Interviewer: A helical phenylalanine sits at the heart of this site on a bacterial DUF1476 domain-containing protein, and our binder is a nanobody.

The target sequence: MSSFNDRKDAFENKFAHDEGLRFRVEARTCKLFGLWVAEQLGLNGADATTYAGEVVAANLEEAGFDDVKRKVRPDIDAKGLDISDHMLDTMLDQFAQTAKEQIMAE

The starting nanobody, numbered sequentially rather than by an antibody scheme: QLQLVESGGGLVQAGGSMRLSCAASGFISDNLVGWHRQAPGKQRELVAKIFKGGTGNDDSVKGRFTISRDNTKNTVYLQMNSLKVEDTAVYYCAALDISGTGVKQYWGQGTQVTVSS

In silico complex, binder last:
């Protein structure tokens, strides 16, 4: 019987070589991260979904997540929330892994 | 189910220009849309993407390809200038629906672009 680790290894190899898959995973990462930030800002329902879309849009022009962090930082600061850049990086890493797992399970 | 239809491909000489269209069967202004290409024997690669007012291009086509959107026609365009033989590929339009709990991906059938020397 193929183990979960064998399927995960196959997925990671496909992820490395399938730009359509990377395209999808990156978008979900930004959506999940955007929804999390929206929750911290006290947004819900359609307002949270709209905010997540703005975060996805922020990630279009450069590699990595620096543009996403620049997008959310003013909103976090305006609410007086004590969320460091390190916490943002940690959450982005976690959501990237979550996005891969969710897509692997679909 | 959203349907995407690419058009505008064909034969063009190196240095020439061509505009591809991706017509959607429904409202796509809230979708992340990407143009991808796959040359014979190569893996598919993203060349340009658009979401709302933002765009991005792969480095290999930067300055030569421009993605744009006409919201009134539910259509996304790829303007390709200064075409090279290396741009020869089947070009695919893909849309990511980021509403709801998942990210659904829709693909068009593709349009052939052939750049001759």
């Amino acid at each position: 019987m193929s183990s979960f680790n064998d399927r995960k290894d196959a997925f990671e190899n496909k992820f490395a070589h399938d730009e359509g898959l990377r395209f999808r995973v990156e978008a979900r990462t930004c959506k999940l991260f955007g929804l999390w930030v929206a929750e911290q800002l006290g947004l819900n329902g359609a307002d949270a979904t709209t905010y997540a879309g703005e975060v996805v849009a922020a990630n279009l022009e450069e590699a990595g997540f620096d543009d996403v962090k620049r997008k959310v930082r003013p909103d976090i600061d305006a609410k007086g929330l004590d969320i460091s850049d390190h916490m943002l990086d940690t959450m982005l890493d976690q959501f990237a892994q979550t996005a891969k797992e969710q897509i692997m399970a679909e | 189910q959203l349907q995407l239809v690419e058009s505008g491909g064909g034969l063009v000489q190196a240095g020439g220009s061509m505009r591809l269209s991706c017509a959607a069967s429904g409202f796509i202004s809230d979708n992340l849309v990407g143009w991808h290409r796959q040359a014979p024997g190569k893996q598919r690669e993203l060349v340009a993407k658009i979401f709302k007012g933002g765009t991005g291009n792969d480095d290999s086509v930067k300055g030569r390809f421009t993605i744009s959107r006409d919201n009134t026609k539910n259509t996304v365009y790829l303007q390709m200038n200064s075409l090279k033989v290396e741009d020869t590929a089947v070009y695919y339009c893909a849309a990511l629906d980021i509403s709801g709990t998942g990210v659904k991906q829709y693909w068009g059938q593709g349009t052939q672009v052939t750049v001759s020397s």

How do they meet?

Designer: That residue is the target's Phe23, surrounded by the nanobody's Leu32, His36, Leu46, Lys49 and Leu96. The CDR2 loop covers target residues from Gly53 to Leu60, while CDR3 reaches the target's Arg24, Arg28 and Lys31. All structures and binding changes here are computed predictions, not observations. Each variant is compared with its parent, the best design so far, and only improvements carry forward.

Interviewer: What about Gly100 to Ser in CDR3? The glycine has a backbone hydrogen bond with the target's Lys31.

Designer: It is predicted to boost binding and becomes the parent. That bond persists, although the binder's Lys49 loses a salt bridge to the target's Glu26. The contacts don't explain the gain; serine may restrain the loop.

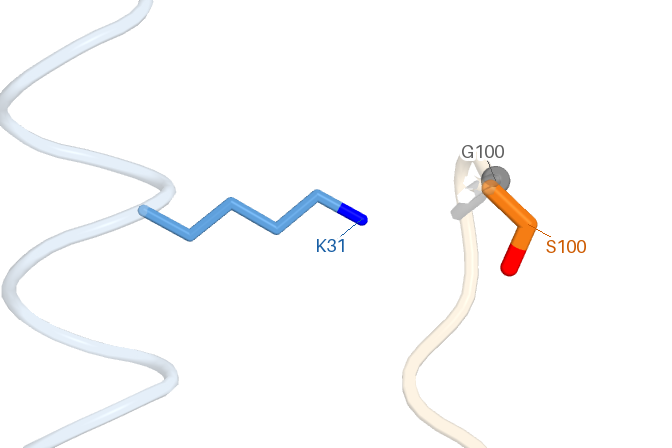
Gly100 to Ser beside the target's Lys31, with the old side chain gray, the new orange and target residues blue. Throughout, dashed lines are the polar contacts of just the one model drawn; the text goes by what most predictions agree on, which may be fewer bonds.

Interviewer: And Phe51 to Leu in CDR2 with Thr101 to Val in CDR3? The ring rests on the target's Gly53, Val56 and Ala57; the threonine grazes its Lys31.

Designer: The modelled interface deteriorates, with no reliable pose. A broad ring probably covers that small-residue patch better, though either substitution could be responsible.

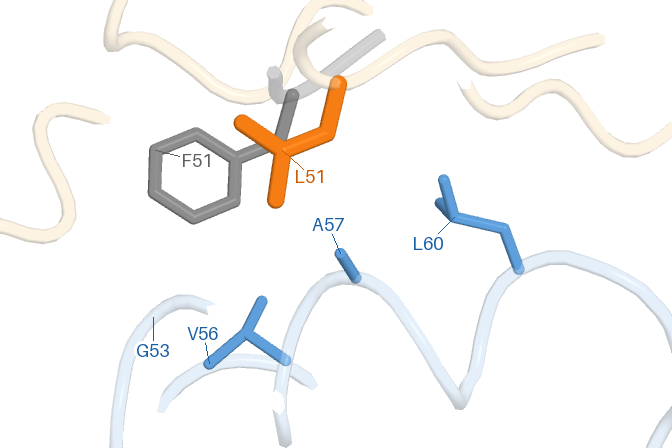
Phe51 to Leu with the target's Gly53, Val56, Ala57 and Leu60.

Interviewer: What does Ser99 to Leu do? This CDR3 serine only brushes the target's Lys31.

Designer: Predicted binding is essentially unchanged, so serine stays. Leucine reaches the target's Thr49, but that contact apparently adds little.

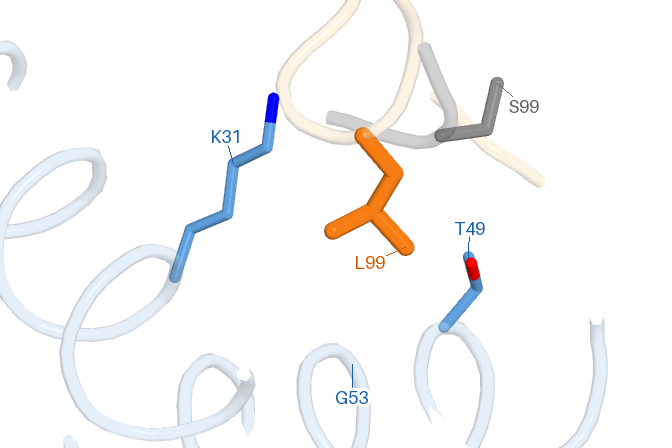
Ser99 to Leu with the target's Lys31, Thr49 and Gly53.

Interviewer: Lys49 in CDR2 lies against the target's Phe23 and Leu60. What about Lys49 to Asp?

Designer: That is predicted to diminish binding sharply, and no dependable pose emerges. Lysine may suit this spot because it combines a long, flexible hydrocarbon stem with a positive tip near the target's Glu26. Aspartate offers neither.

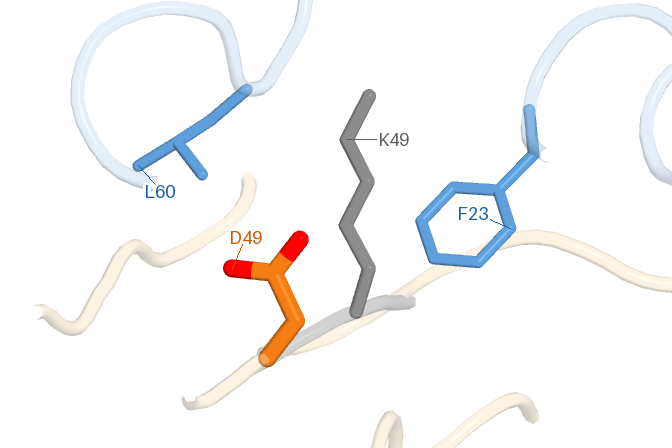
Lys49 to Asp with the target's Phe23 and Leu60.

Interviewer: And Lys49 to Phe, against the same two target residues?

Designer: The modelled interface deteriorates greatly, again without a settled pose. Hydrophobicity alone seems insufficient: the ring lacks lysine's flexibility and charge.

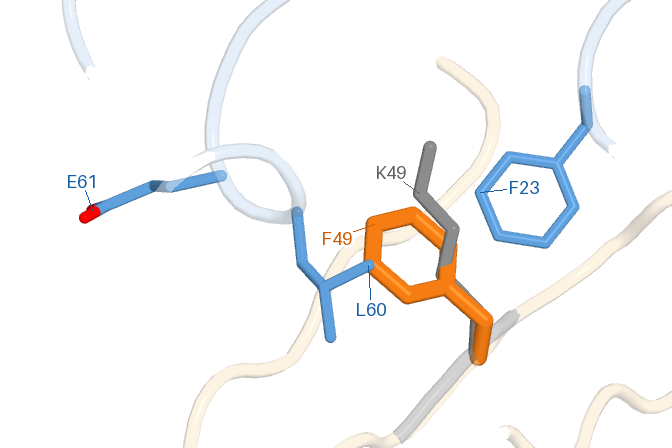
Lys49 to Phe, laid onto the parent's pose, with the target's Phe23, Leu60 and Glu61.

Interviewer: How about Thr55 to Asp with Asp58 to Tyr, in CDR2? The threonine skims the target's Leu60 and Glu61, and Asp58 sits near its similarly charged Glu19.

Designer: Predicted binding holds about level, and neither is kept. The pose shifts, Tyr58 meets the target's Ala63, and Asp55 grazes its Leu60. Removing one acid while adding another near this acidic surface may cancel out.

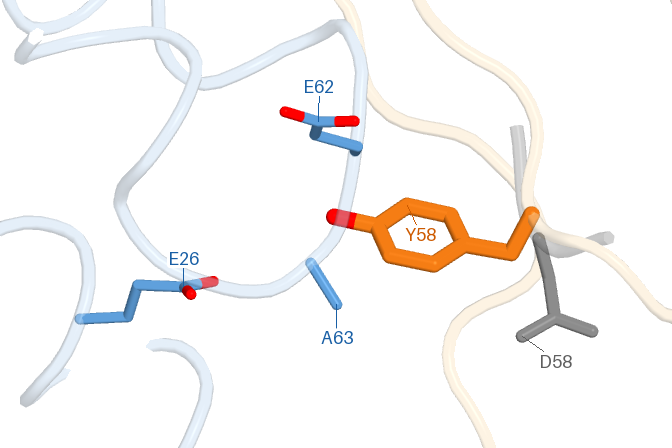
Asp58 to Tyr, with the parent laid onto the new pose, beside the target's Glu26, Glu62 and Ala63.

Interviewer: What about Ile98 to Val in CDR3? Isoleucine contacts the target's Val56 and has a backbone hydrogen bond with its Lys31.

Designer: The substitution is predicted to diminish binding greatly, leaving no trustworthy pose. Valine is just one carbon smaller, which suggests a very exact fit.

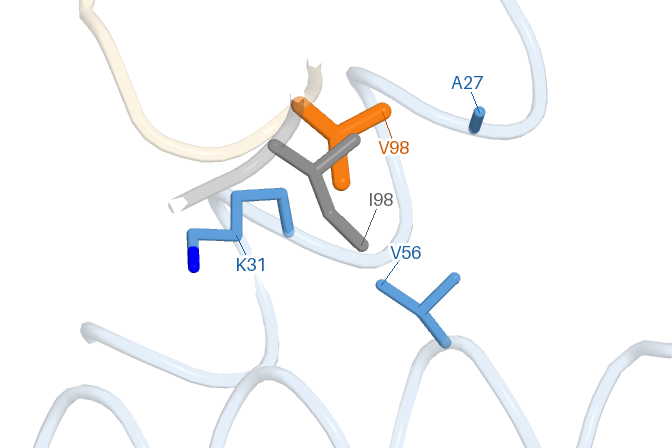
Ile98 to Val with the target's Ala27, Lys31 and Val56.

Interviewer: And Gly54 to Ala with Asn57 to Tyr, in CDR2? The glycine lightly touches the target's Ala57 and Leu60; the asparagine has no steady partner.

Designer: The modelled interface improves, and both substitutions join the parent. Ala54 settles against those two target residues, while Tyr57 makes no lasting contact. The added methyl plausibly fills a gap, but its contribution isn't isolated.

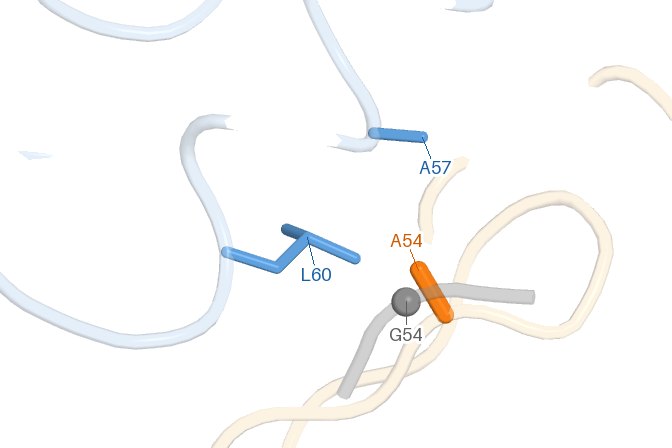
Gly54 to Ala with the target's Ala57 and Leu60.

Interviewer: What about Phe51 to Thr with Val103 to His? The ring's patch now includes the target's Leu60. The CDR3 valine leans on the target's Arg28 and has a backbone hydrogen bond with its Arg24.

Designer: The modelled interface deteriorates severely, with no clear pose. Threonine probably covers too little, and histidine may fit poorly between the arginines.

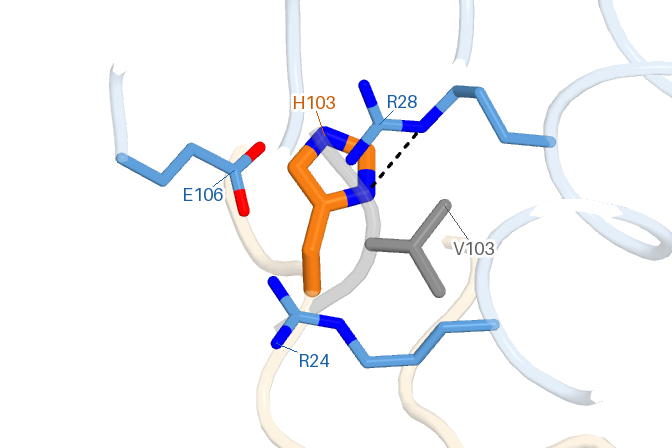
Val103 to His with the target's Arg24, Arg28 and Glu106.

Interviewer: Gln105 in CDR3 rests against the target's Arg24. What does Gln105 to Glu do?

Designer: It is predicted to diminish binding. Glutamate forms a salt bridge with Arg24, but the binder's Val103 loses its backbone hydrogen bond to that arginine. The bridge may not repay that loss and the cost of stripping water from a charge.

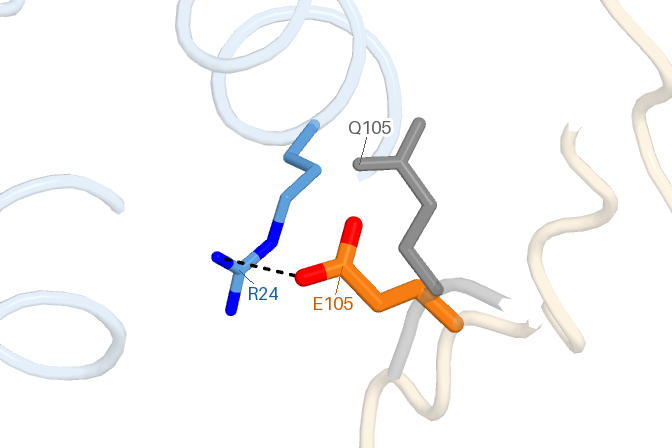
Gln105 to Glu with the target's Arg24.

Interviewer: And Leu96 to Asp with Ile98 to Lys, in CDR3? Leucine contacts the target's Phe23 and Arg24, and isoleucine its Val56.

Designer: The modelled interface deteriorates drastically, and the pose is uncertain. Both substitutions put charges where hydrocarbon was packed, which is probably costly.

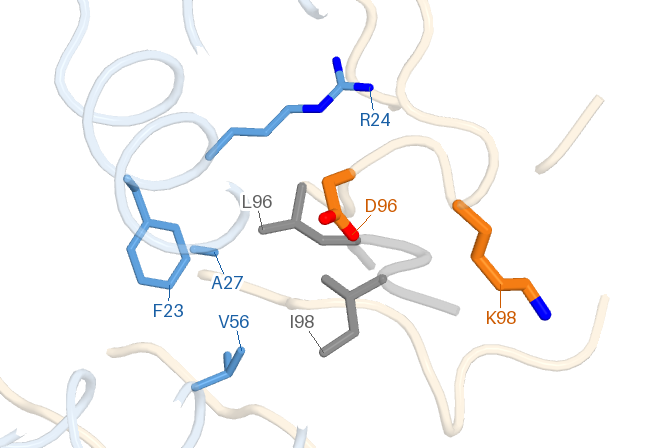
Leu96 to Asp and Ile98 to Lys with the target's Phe23, Arg24, Ala27 and Val56.

Interviewer: How about Leu32 to Trp in CDR1 with Ile98 to Tyr? Leucine touches the target's Phe23 and Leu60, and isoleucine its Val56.

Designer: Together they are predicted to diminish binding steeply, with no convincing pose. Large rings may overcrowd the middle of the interface.

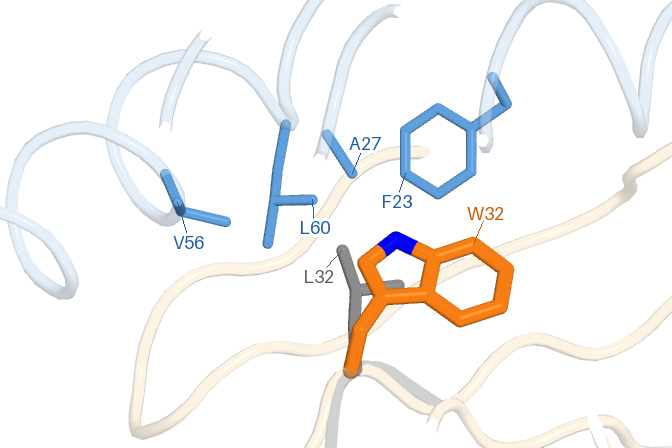
Leu32 to Trp, laid onto the parent's pose, with the target's Phe23, Ala27, Val56 and Leu60.

Interviewer: At that same leucine, what about Leu32 to Ile, with Gly56 to Ala? This CDR2 glycine just reaches the target's Leu60.

Designer: The modelled interface deteriorates. Ile32 adds contact with the target's Val56 and Ala56 brushes its Leu60 and Glu61, but the binder's Leu46 comes off Phe23. Disturbed packing around that ring may outweigh the additions.

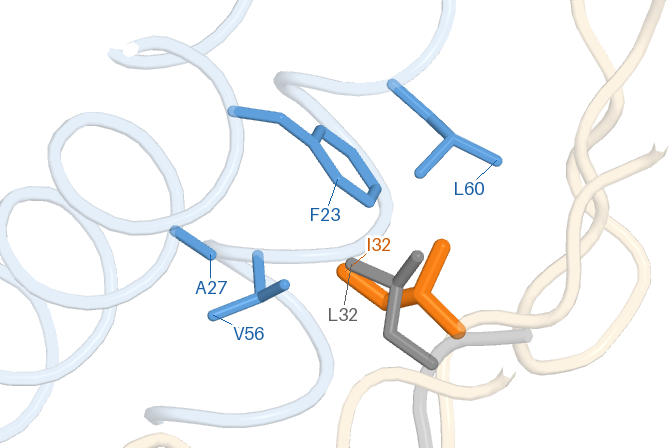
Leu32 to Ile with the target's Phe23, Ala27, Val56 and Leu60.

Interviewer: And Lys49 to Leu with Gly102 to Tyr? Lysine lies on the target's Phe23 and Leu60; the CDR3 glycine skims its Arg28 and Glu106.

Designer: This is predicted to diminish binding greatly, and the pose is unresolved. Leucine lacks lysine's reach and charge, and tyrosine could strain the loop; either might account for it.

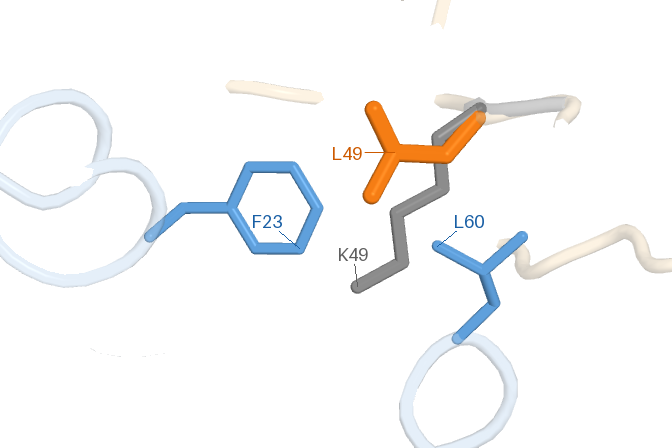
Lys49 to Leu, laid onto the parent's pose, with the target's Phe23 and Leu60.

Interviewer: What about Lys49 to Val with Ala54 to Val? Both old residues touch the target's Leu60, with lysine also on its Phe23 and alanine on its Ala57.

Designer: The modelled interface deteriorates sharply, without a reliable pose. Valine may be too short at 49, too bulky at 54, or both.

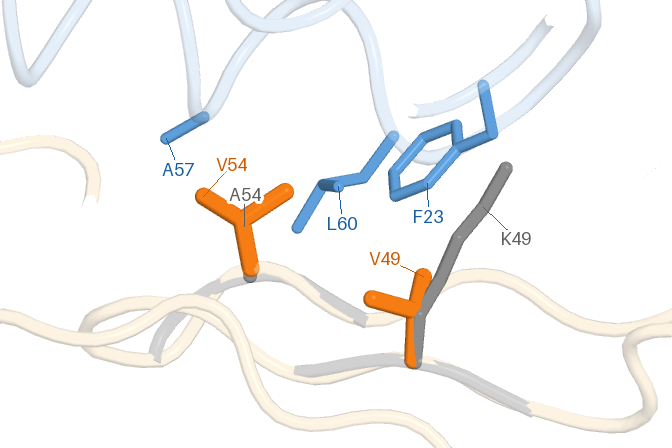
Lys49 to Val and Ala54 to Val, laid onto the parent's pose, with the target's Phe23, Ala57 and Leu60.

Interviewer: And Ile98 to Pro with Ser100 to Met? In this parent they have backbone hydrogen bonds with the target's Lys31 and Arg28, respectively.

Designer: The pair is predicted to diminish binding severely, leaving no firm pose. Proline may distort CDR3 and forfeit isoleucine's packing; methionine's share is unknown.

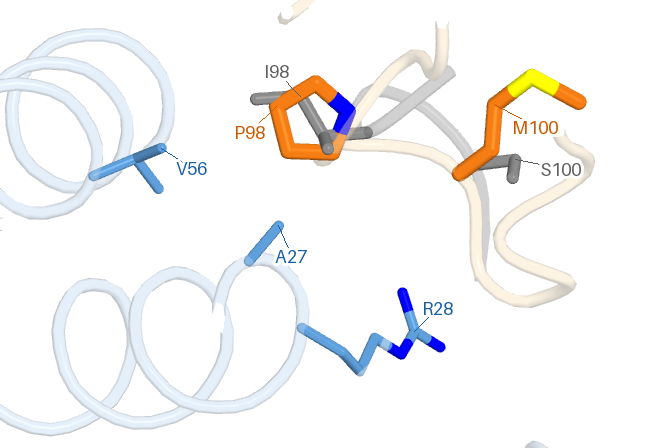
Ile98 to Pro and Ser100 to Met with the target's Ala27, Arg28 and Val56.

Interviewer: How about Lys49 to Phe with Gly56 to Ile? Lysine contacts the target's Phe23 and Leu60, and glycine grazes the latter.

Designer: The modelled interface deteriorates greatly, with no dependable pose. Phe49 alone is already very unfavorable, and Ile56 doesn't rescue it.

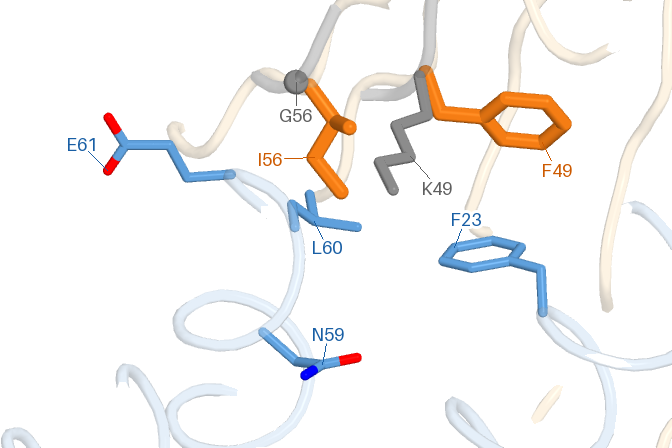
Gly56 to Ile and Lys49 to Phe, laid onto the parent's pose, with the target's Phe23, Asn59, Leu60 and Glu61.

Interviewer: What about Lys104 to Pro with Gln105 to Leu, in CDR3? Lysine has no steady target contact, and glutamine rests on the target's Arg24.

Designer: This variant is predicted to boost binding greatly and becomes the parent. Leu105 sits against the target's Gly20 and Phe23, while Pro104 brushes its Arg24. The binder's Ala94 also meets Phe23, and its Gly102 gains a backbone hydrogen bond with Arg24. Leucine may help bury the ring while proline stiffens the loop, but their effects can't be separated.

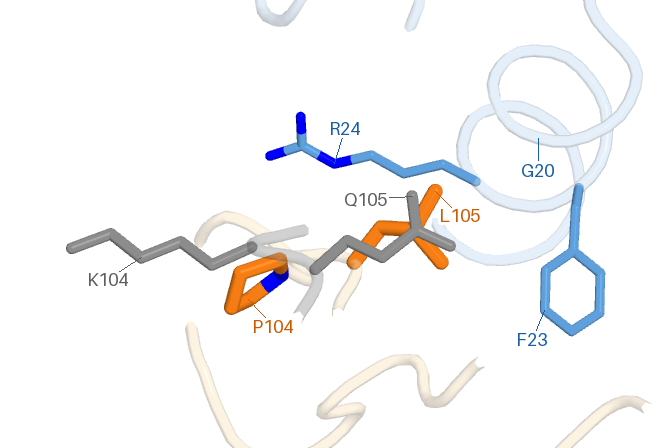
Gln105 to Leu and Lys104 to Pro with the target's Gly20, Phe23 and Arg24.

Interviewer: And Leu96 to Arg with Pro104 to Ala? Leucine contacts the target's Phe23 and Arg24; proline only grazes the latter.

Designer: The modelled interface deteriorates drastically, with no settled pose. Arginine probably disrupts packing and repels the target's Arg24, while alanine may loosen the loop.

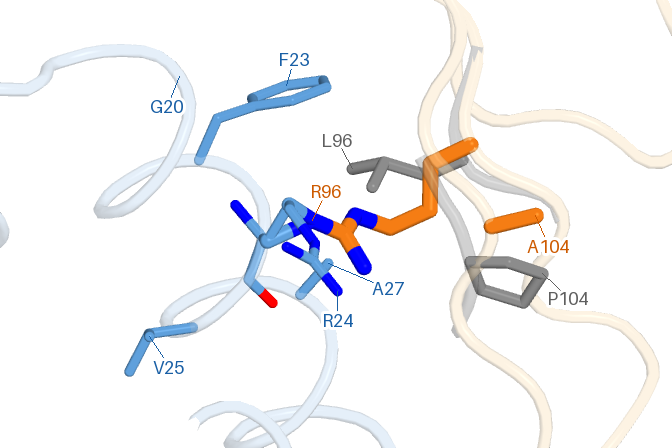
Leu96 to Arg and Pro104 to Ala with the target's Gly20, Phe23, Arg24, Val25 and Ala27.

Interviewer: Which design is best overall?

Designer: The one carrying Gly100 to Ser, Gly54 to Ala, Asn57 to Tyr, Lys104 to Pro and Gln105 to Leu. It is predicted to bind far better than the start, with a confidently modelled interface.

Its sequence: QLQLVESGGGLVQAGGSMRLSCAASGFISDNLVGWHRQAPGKQRELVAKIFKGATGYDDSVKGRFTISRDNTKNTVYLQMNSLKVEDTAVYYCAALDISSTGVPLYWGQGTQVTVSS

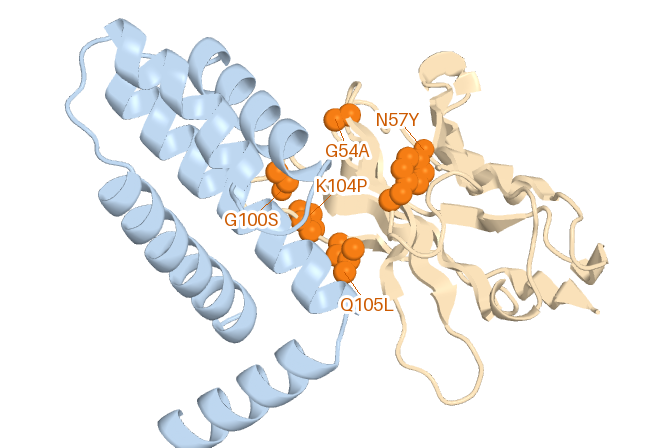
The final complex, with the target pale blue, the binder pale orange and side chains that differ from the start as orange spheres.

Interviewer: So what does this target want from a binder?

Designer: The predictions favor a snug, largely nonpolar enclosure for the target's Phe23: binder leucines at 32, 46, 96 and 105, alongside His36, Ala94 and the long Lys49. On the target's helix from Gly53 to Leu60, they favor the binder's aromatic Phe51, small Ala54 and precisely fitted Ile98. The target's Arg24, Arg28 and Lys31 are met by backbone hydrogen bonds from CDR3, with serine at 100 and proline at 104 possibly steadying the loop.

They argue against replacing Lys49, trimming Ile98 or putting glutamate at 105. Paired substitutions also caution against charges at 96 and 98, large rings at 32 and 98, and a smaller residue at 51.